Interviewer: The target is a HEPN AbiU2-like domain-containing protein from Eubacteriales: MKFFRFEVINNTIHILDGPAADKILELPNDRIVKRLKDMLLHWNDLMEAKSCLEAFNEKNTDIVNKSLAQNAIVLFYKCFGKSDFRDNSLKKDTILAGFPPAAKDVFDYYKNIRDKFIAHDASRHAQALAGIILETEKTPPFVDEIHMLATTEMFKTKEEIEGLKSFYRLVTVSIKWTEDTIDKLCDKIKETYQTQPLSYFKDFATLQLRAPSEQEMFQKRY

The starting nanobody, numbered sequentially like the target, is: QVQLVETGGGLVQPGGSLRLSCAASGFTSIFKDLGWARQVPGKGLEWVSYIDSDGNASYQDSVKGRFTISRDNAKSTVYLQMNSLKPEDTAVYYCATNLYAFGDYFYMESWGQGTQVTVSS

In silico complex, binder last:
């Protein structure tokens, strides 16, 4: 998978280390291009999940480590769920094809953990789950006992941290699959346009940032 | 970013020993396993050994009992002690991050330029 560094100035995309090109044109949003865009959004979330786990550190406070692990779990499963904006979800059985059954067990285990957090986040009250907040930080009682987030003891024991190593491997496998899929989609799109004369492109729009969600697909990774 | 530099390769007689070292600068995550893979002439890349941050090691069957992986987290260095070397161990040895094996496959994320190990009479 090939990425270019870029910057955005006044909603215009400037590629810093890409090919010398006279024009950067927006692809028509057909079914293959929509699938590519969805995979790029998945890839971005998976890369952020990986970065969150890599920031997990014994020198961090417990709340920071818990927040990193829980955010990684939320970002990961966002890619496998139904979405208003992504038509093409990742599929567990497709990504894990050819892996030992234990990989599916890891997937299911952390999905159950995510589902507990999502069940609590299903109300607007669940923005507190963004804090997946230590029960001990609130003096008045929470509205209910699902302060199992007082599972703030989550991701602290050696056993829990060992489990996160297995989850981290699951994230990295999913990134690899997504990158390979992006490459295949890019190759197919190139084949479609490779034989077209320049005049075919005359009505294509210049690629621009239009909305934050669309634009984030092309931002630099830090 | 992780940078990997392998050293310690060379020519050795069958039955001999070598110790490979890998400086893994920029490596800070407790979730990343470090390991060794090798490219045998005329064959594909194969995993050799990997070790997690707690020192738990895994070995390919062909090297079990002869090779020992270790890591020094303070120095960000991984070592492969190779004893009782055989001609079939001749390969370019790569130090790798996020190396682990499952089923018939293995994954690795980043690797160095490699160091040549030659076992010959």
């Amino acid at each position: 998978m090939k990425f270019f560094r870029f910057e955005v100035i006044n909603n215009t995309i400037h590629i810093l280390d890409g090919p010398a090109a006279d024009k950067i044109l927006e692809l028509p949003n057909d079914r293959i291009v929509k699938r590519l865009k969805d995979m790029l959004l998945h890839w971005n979330d998976l890369m952020e999940a990986k970065s969150c786990l890599e920031a997990f550190n014994e020198k961090n406070t417990d709340i920071v480590n818990k927040s990193l692990a829980q955010n990684a779990i939320v970002l990961f499963y966002k890619c496998f769920g139904k979405s208003d904006f992504r038509d093409n979800s990742l599929k567990k059985d497709t990504i894990l094809a050819g892996f030992p059954p234990a990989a599916k067990d890891v997937f299911d285990y952390y999905k159950n953990i995510r589902d507990k957090f999502i069940a609590h986040d299903a109300s607007r009250h669940a923005q507190a789950l963004a804090g997946i907040i230590l029960e001990t930080e609130k003096t008045p009682p929470f509205v209910d006992e699902i302060h199992m987030l007082a599972t703030t003891e989550m991701f602290k024991t050696k056993e829990e941290i060992e489990g996160l190593k297995s989850f981290y491997r699951l994230v990295t496998v999913s990134i690899k699959w997504t990158e390979d899929t992006i490459d295949k989609l890019c190759d197919k799109i190139k084949e479609t346009y490779q034989t077209q004369p320049l005049s075919y492109f005359k009505d294509f729009a210049t690629l621009q940032l239009r909305a934050p969600s669309e634009q984030e697909m092309f931002q630099k990774r830090y | 970013q992780v940078q990997l530099v392998e050293t310690g390769g060379g020519l050795v007689q069958p039955g001999g020993s070598l110790r490979l070292s890998c400086a893994a600068s920029g490596f800070t995550s407790i979730f990343k396993d470090l390991g060794w893979a090798r490219q045998v002439p005329g064959k594909g890349l194969e995993w050799v050994s990997y070790i997690d941050s707690d020192g738990n090691a895994s070995y390919q069957d062909s090297v079990k009992g002869r090779f020992t992986i270790s890591r020094d987290n303070a120095k960000s260095t991984v070592y492969l002690q190779m004893n009782s070397l055989k001609p079939e161990d001749t390969a370019v040895y790569y130090c790798a991050t996020n190396l682990y094996a499952f089923g018939d496959y293995f994954y690795m994320e980043s690797w160095g330029q490699g160091t040549q190990v030659t076992v010959s009479s």

Designer: Every structure and binding outcome here is a computed prediction, and none is measured.

Interviewer: The first round is I30W+G103L. The binder's Ile30, in CDR1, rests against target Phe56, and its Gly103, in CDR3, just grazes target Pro100. Could this tighten the hold?

Designer: No, the predicted hold is far looser, with no reliable binding pose. Tryptophan may be too bulky beside Phe56, or the loop may need glycine's flexibility.

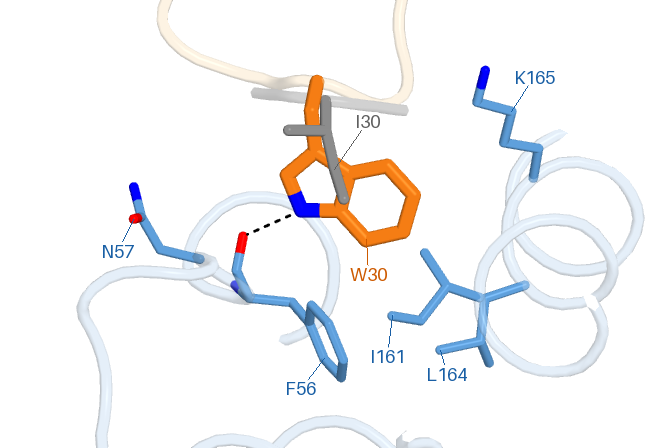
I30W near target Phe56, Asn57 and Lys165, with the old side chain gray, the new one orange and target residues blue. The close-ups each come from a single predicted structure, whose polar contacts are dashed; the text counts only contacts that most of the models share.

Interviewer: Next is I30L+S53T, again at the Phe56 contact and at CDR2's Ser53, which hydrogen-bonds to target Lys165. Which way, if any, does binding move?

Designer: Sharply downward in the prediction, which settles on no clear pose. Both changes are conservative, but leucine moves a branch and threonine adds one, so exact shape may matter at either site.

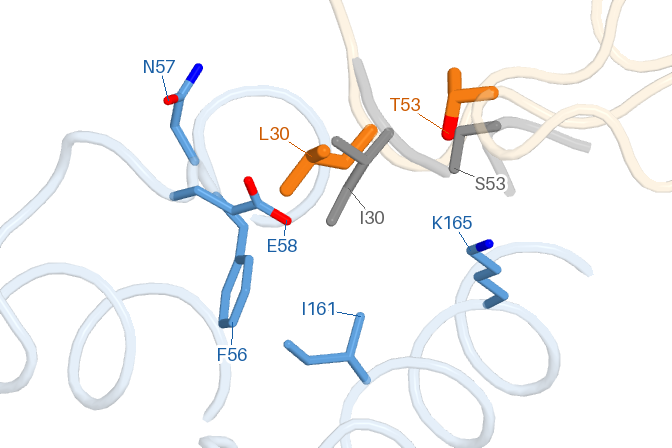
I30L+S53T with target Phe56, Ile161 and Lys165.

Interviewer: Consider K32R+Y100W. CDR1's Lys32 forms a salt bridge with target Glu54 and lies against Glu54 and Tyr168, near the like-charged Lys50. CDR3's Tyr100 leans on target Arg169 and hydrogen-bonds to its backbone and to Thr172. Does the association weaken or strengthen?

Designer: It is predicted to strengthen, and this becomes the baseline. Arg32 keeps the salt bridge, still near Lys50, but loses the packing. Trp100 gives up the hydrogen bonds and lies against Arg169 and Val173, while binder Phe102 loses touch with target Phe99. The broader ring may suit that greasy stretch of helix, though I can't separate its effect from arginine's.

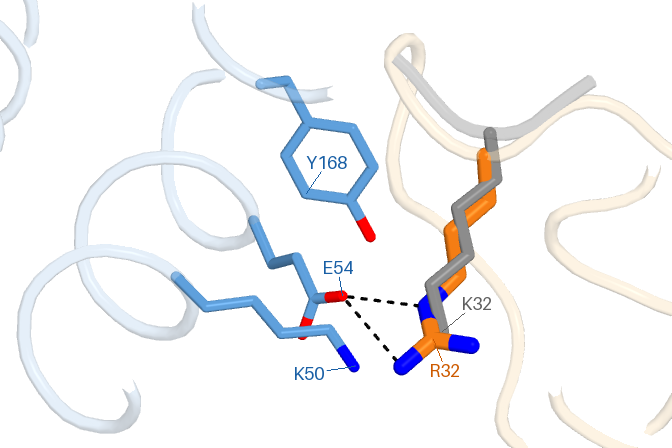
K32R with target Lys50, Glu54 and Tyr168.

Interviewer: In F27Y+T28I, neither original CDR1 residue has a lasting target contact. Could the hold tighten?

Designer: Yes, the modelled hold is tighter, and both changes join the baseline. Tyr27 hydrogen-bonds to the backbone of target Phe56, while Ile28 makes no consistent contact. Elsewhere, binder Arg32 settles against target Tyr168, while binder Asn98 and Tyr107 stop packing against Tyr168 and Lys176, respectively. The added hydroxyl plausibly anchors the loop, though Ile28 could help indirectly.

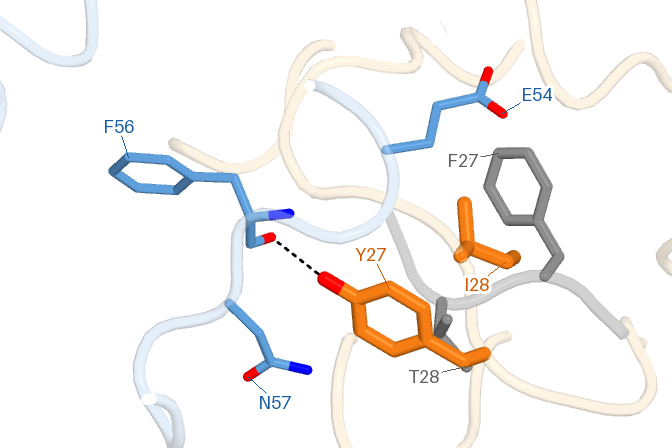
F27Y+T28I with target Glu54, Phe56 and Asn57.

Interviewer: What about I30T+D52F? Binder Ile30 touches target Phe56, and CDR2's Asp52 sits near target Glu162, another negative charge. Where does binding go?

Designer: Predicted binding falls steeply. Phe52 lies against target Lys165, but Thr30 only brushes Phe56. A smaller, polar residue probably covers that ring poorly, and losing an acid near Lys165 may cost more than relieving the repulsion gains.

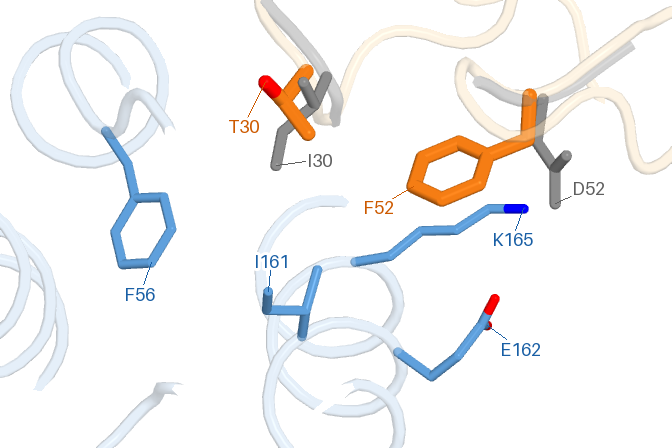
I30T+D52F with target Phe56, Glu162 and Lys165.

Interviewer: D52N+N98L neutralizes that same aspartate and replaces CDR3's Asn98, which hydrogen-bonds to target Tyr168. Weaker or stronger?

Designer: Much weaker, by prediction, and no dependable pose emerges. Leucine cannot make that hydrogen bond, and asparagine removes a charge near Lys165. Either could be responsible.

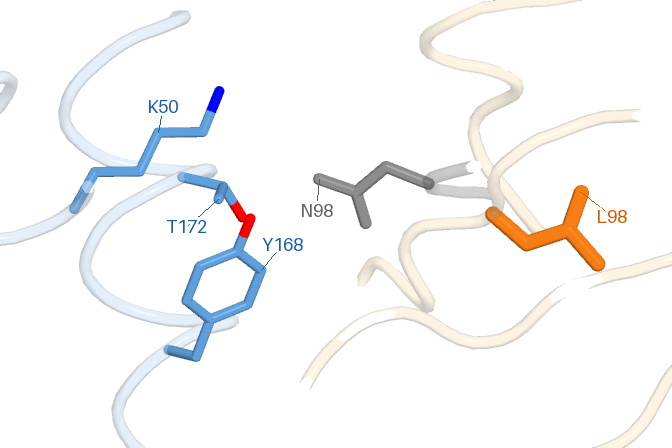
N98L with target Lys50, Tyr168 and Thr172.

Interviewer: Y105M+E109N alters CDR3, where Tyr105 nestles against target Phe99 and Val173, and Glu109 forms a salt bridge with target Lys50. Could it grip more tightly?

Designer: No, the computed grip is far looser, and the binder's placement is uncertain. Giving up a flat ring and a charge pair together probably leaves the loop poorly supported.

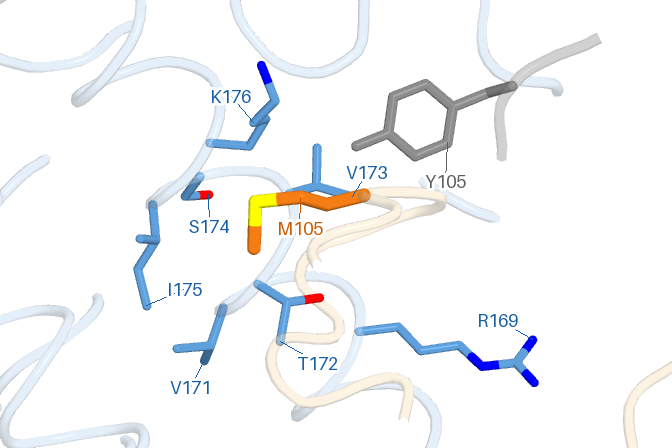
Y105M near target Val173 and Lys176, overlaid on the baseline pose.

Interviewer: Take Y27M+Y50W. Binder Tyr27 bonds to the target's Phe56 backbone, and CDR2's Tyr50 hardly reaches target Arg169. In what direction does binding move?

Designer: Far downward in the model. Neither new residue keeps a stable target contact. Methionine lacks the hydroxyl that seems useful at 27, and tryptophan's bulk might disturb neighboring binder residues.

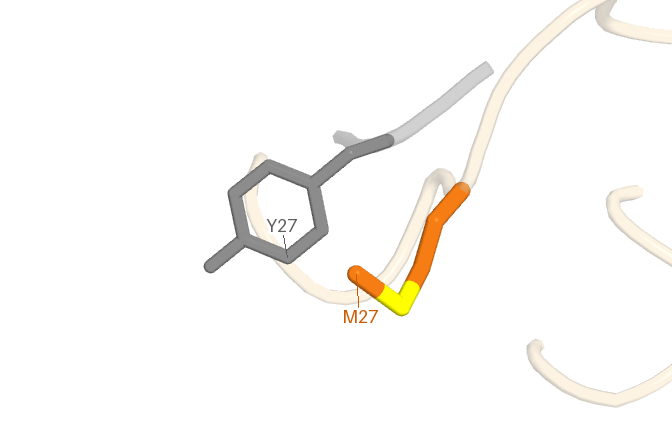
Y27M, with the old binder overlaid on the new pose and no target residue near enough to draw.

Interviewer: Now R32D+Y107N. Binder Arg32 pairs with target Glu54 and rests on Tyr168, close to Lys50, while CDR3's Tyr107 leans on target Thr172. What happens to the association?

Designer: It is expected to weaken greatly. Asp32 has no persistent contact, and Asn107 only skims Thr172 and Lys176, although binder Tyr27 gains a hydrogen bond to the target's Glu54 backbone. An acid might suit Lys50, but it sacrifices the Glu54 pairing, and both replacements may be too short.

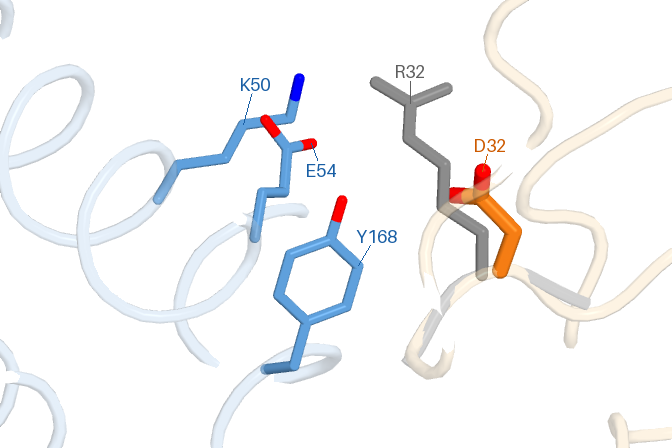
R32D with target Lys50, Glu54 and Tyr168.

Interviewer: S29Y+Y107N changes CDR1's Ser29, which sits against target Glu54, along with that tyrosine on Thr172. Could the hold be tighter?

Designer: No, it is predicted to be much looser, without a convincing pose. Tyrosine may crowd serine's spot, and shrinking residue 107 is again a suspect.

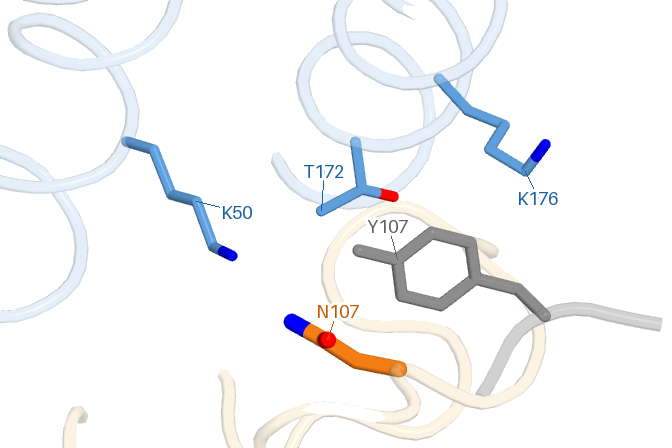
Y107N with target Lys50, Thr172 and Lys176, overlaid on the baseline pose.

Interviewer: D52L+D54Y replaces both CDR2 aspartates, which lie near the target's negative Glu162. Does binding rise, fall or stay put?

Designer: Computed binding falls a long way, and the pose is unresolved. Both acids form salt bridges with target Lys165 in the starting design. The baseline no longer shows those, but a broader attraction to that lysine may still matter.

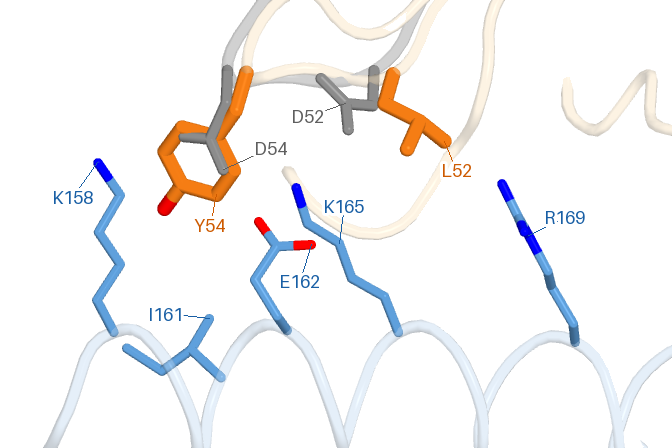
D52L+D54Y with target Glu162, Lys165 and Arg169.

Interviewer: With Y105L+Y107S, the binder's Tyr105 on target Phe99 and Val173 is swapped, as is its Tyr107 on Thr172. Does that strengthen or weaken the association?

Designer: It weakens it severely in the prediction, leaving no trustworthy pose. Smaller side chains probably cannot cover the surface those rings do.

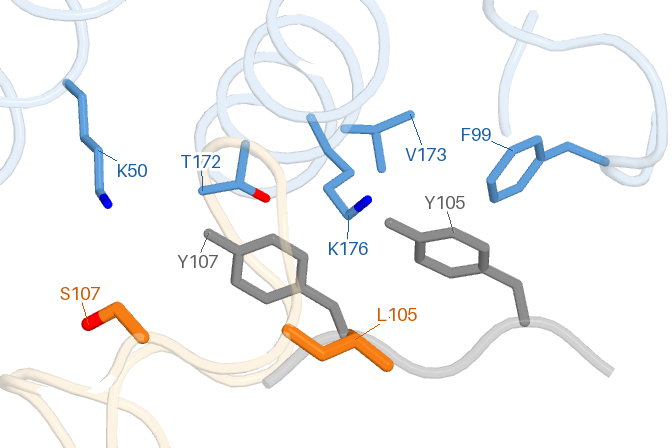
Y105L+Y107S with target Phe99, Thr172 and Val173, overlaid on the baseline pose.

Interviewer: Then F31Y+R32K. CDR1's Phe31 sits among target Leu53, Phe56, Leu164, Lys165 and Tyr168, and Arg32 engages Glu54 and Tyr168. Could this hold more firmly?

Designer: No, the modelled hold is far looser, and no pose is well supported. Lysine at 32 is compatible with the starting pose, so I suspect the hydroxyl pushed into a largely hydrophobic pocket, though reverting to lysine may contribute.

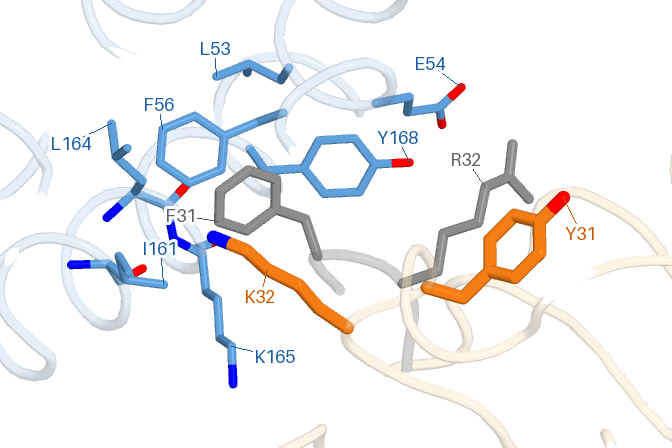
F31Y+R32K with target Leu53, Glu54, Phe56, Leu164 and Tyr168, overlaid on the baseline pose.

Interviewer: N98R+E109K replaces the binder's hydrogen-bond partner for target Tyr168 and its salt-bridge partner for Lys50. Which way does binding shift?

Designer: Strongly downward, as predicted, with the docking uncertain. Placing positive charges near Lys50 likely turns attraction into repulsion.

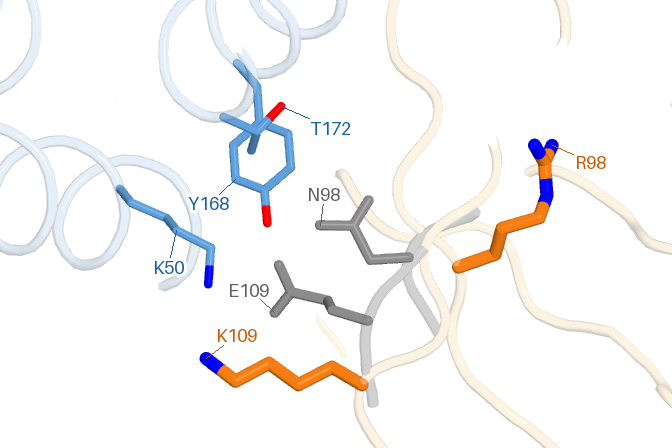
N98R+E109K with target Lys50, Tyr168 and Thr172.

Interviewer: How about S29N+Y107F, at the binder's serine against target Glu54 and its tyrosine against Thr172? Stronger or weaker?

Designer: The predicted association is weaker, though less drastically than in the other losses. Asn29 still touches Glu54, and Phe107 contacts Thr172 and Lys176, but binder Asn98 loses its hydrogen bond to target Tyr168. Keeping a ring at 107 may limit the damage, while the lost bond may explain the decline.

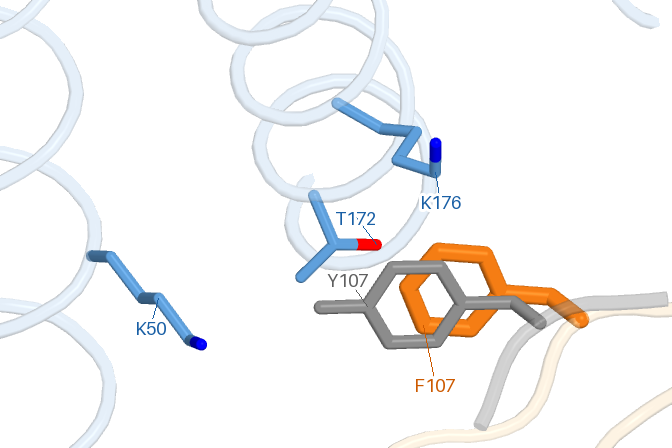
Y107F with target Lys50, Thr172 and Lys176.

Interviewer: In D33H+N98R, CDR1's Asp33 starts out salt-bridged to target Arg169, and Asn98 bonded to target Tyr168. Could the hold tighten?

Designer: No, the expected hold is much looser, with no credible pose. Histidine lacks the negative charge that complements Arg169, and arginine may be too long and too positive for position 98.

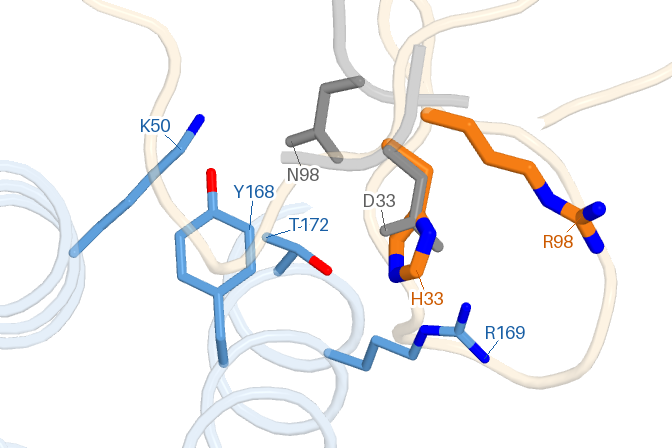
D33H+N98R with target Lys50, Tyr168 and Arg169, overlaid on the baseline pose.

Interviewer: Which design comes out best overall?

Designer: The one carrying F27Y+T28I+K32R+Y100W. Its predicted binding is far better than the starting design's, with moderate confidence in the interface.

Its sequence is: QVQLVETGGGLVQPGGSLRLSCAASGYISIFRDLGWARQVPGKGLEWVSYIDSDGNASYQDSVKGRFTISRDNAKSTVYLQMNSLKPEDTAVYYCATNLWAFGDYFYMESWGQGTQVTVSS

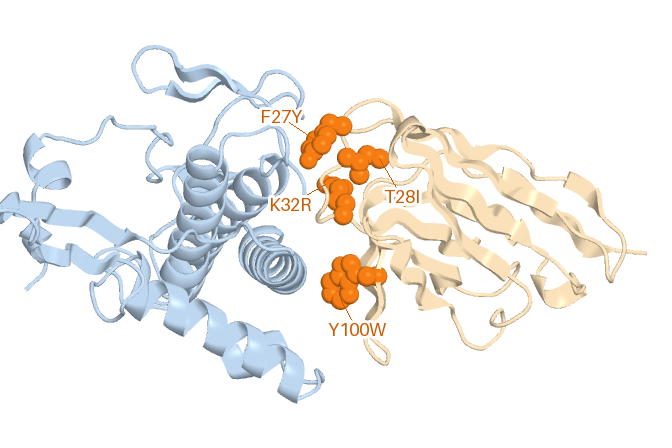
The final complex, with the target pale blue, the binder pale orange and side chains that differ from the start as orange spheres.

Interviewer: So what does this target want from a binder?

Designer: The predictions favor hydrophobic coverage of two patches. In CDR1, Phe31 fills the pocket around target Leu53, Phe56, Leu164 and Tyr168, with Ile30 against Phe56. In CDR3, the rings of Trp100, Phe102, Tyr105 and Tyr107 cover target Arg169, Thr172, Val173, Phe99 and Pro100.

Around those patches, they favor matched charges: binder Arg32 for target Glu54, Asp33 for Arg169 and Glu109 for Lys50, with the acids at binder positions 52 and 54 retained. Hydrogen bonds from binder Tyr27 to the target's Phe56 backbone and from Asn98 to Tyr168 also look useful.

They disfavor shrinking the CDR3 rings, removing or reversing those charges, replacing Ile30 or Asn98, and adding a hydroxyl at 31. Because every change comes paired with another, these preferences for individual positions remain inferences.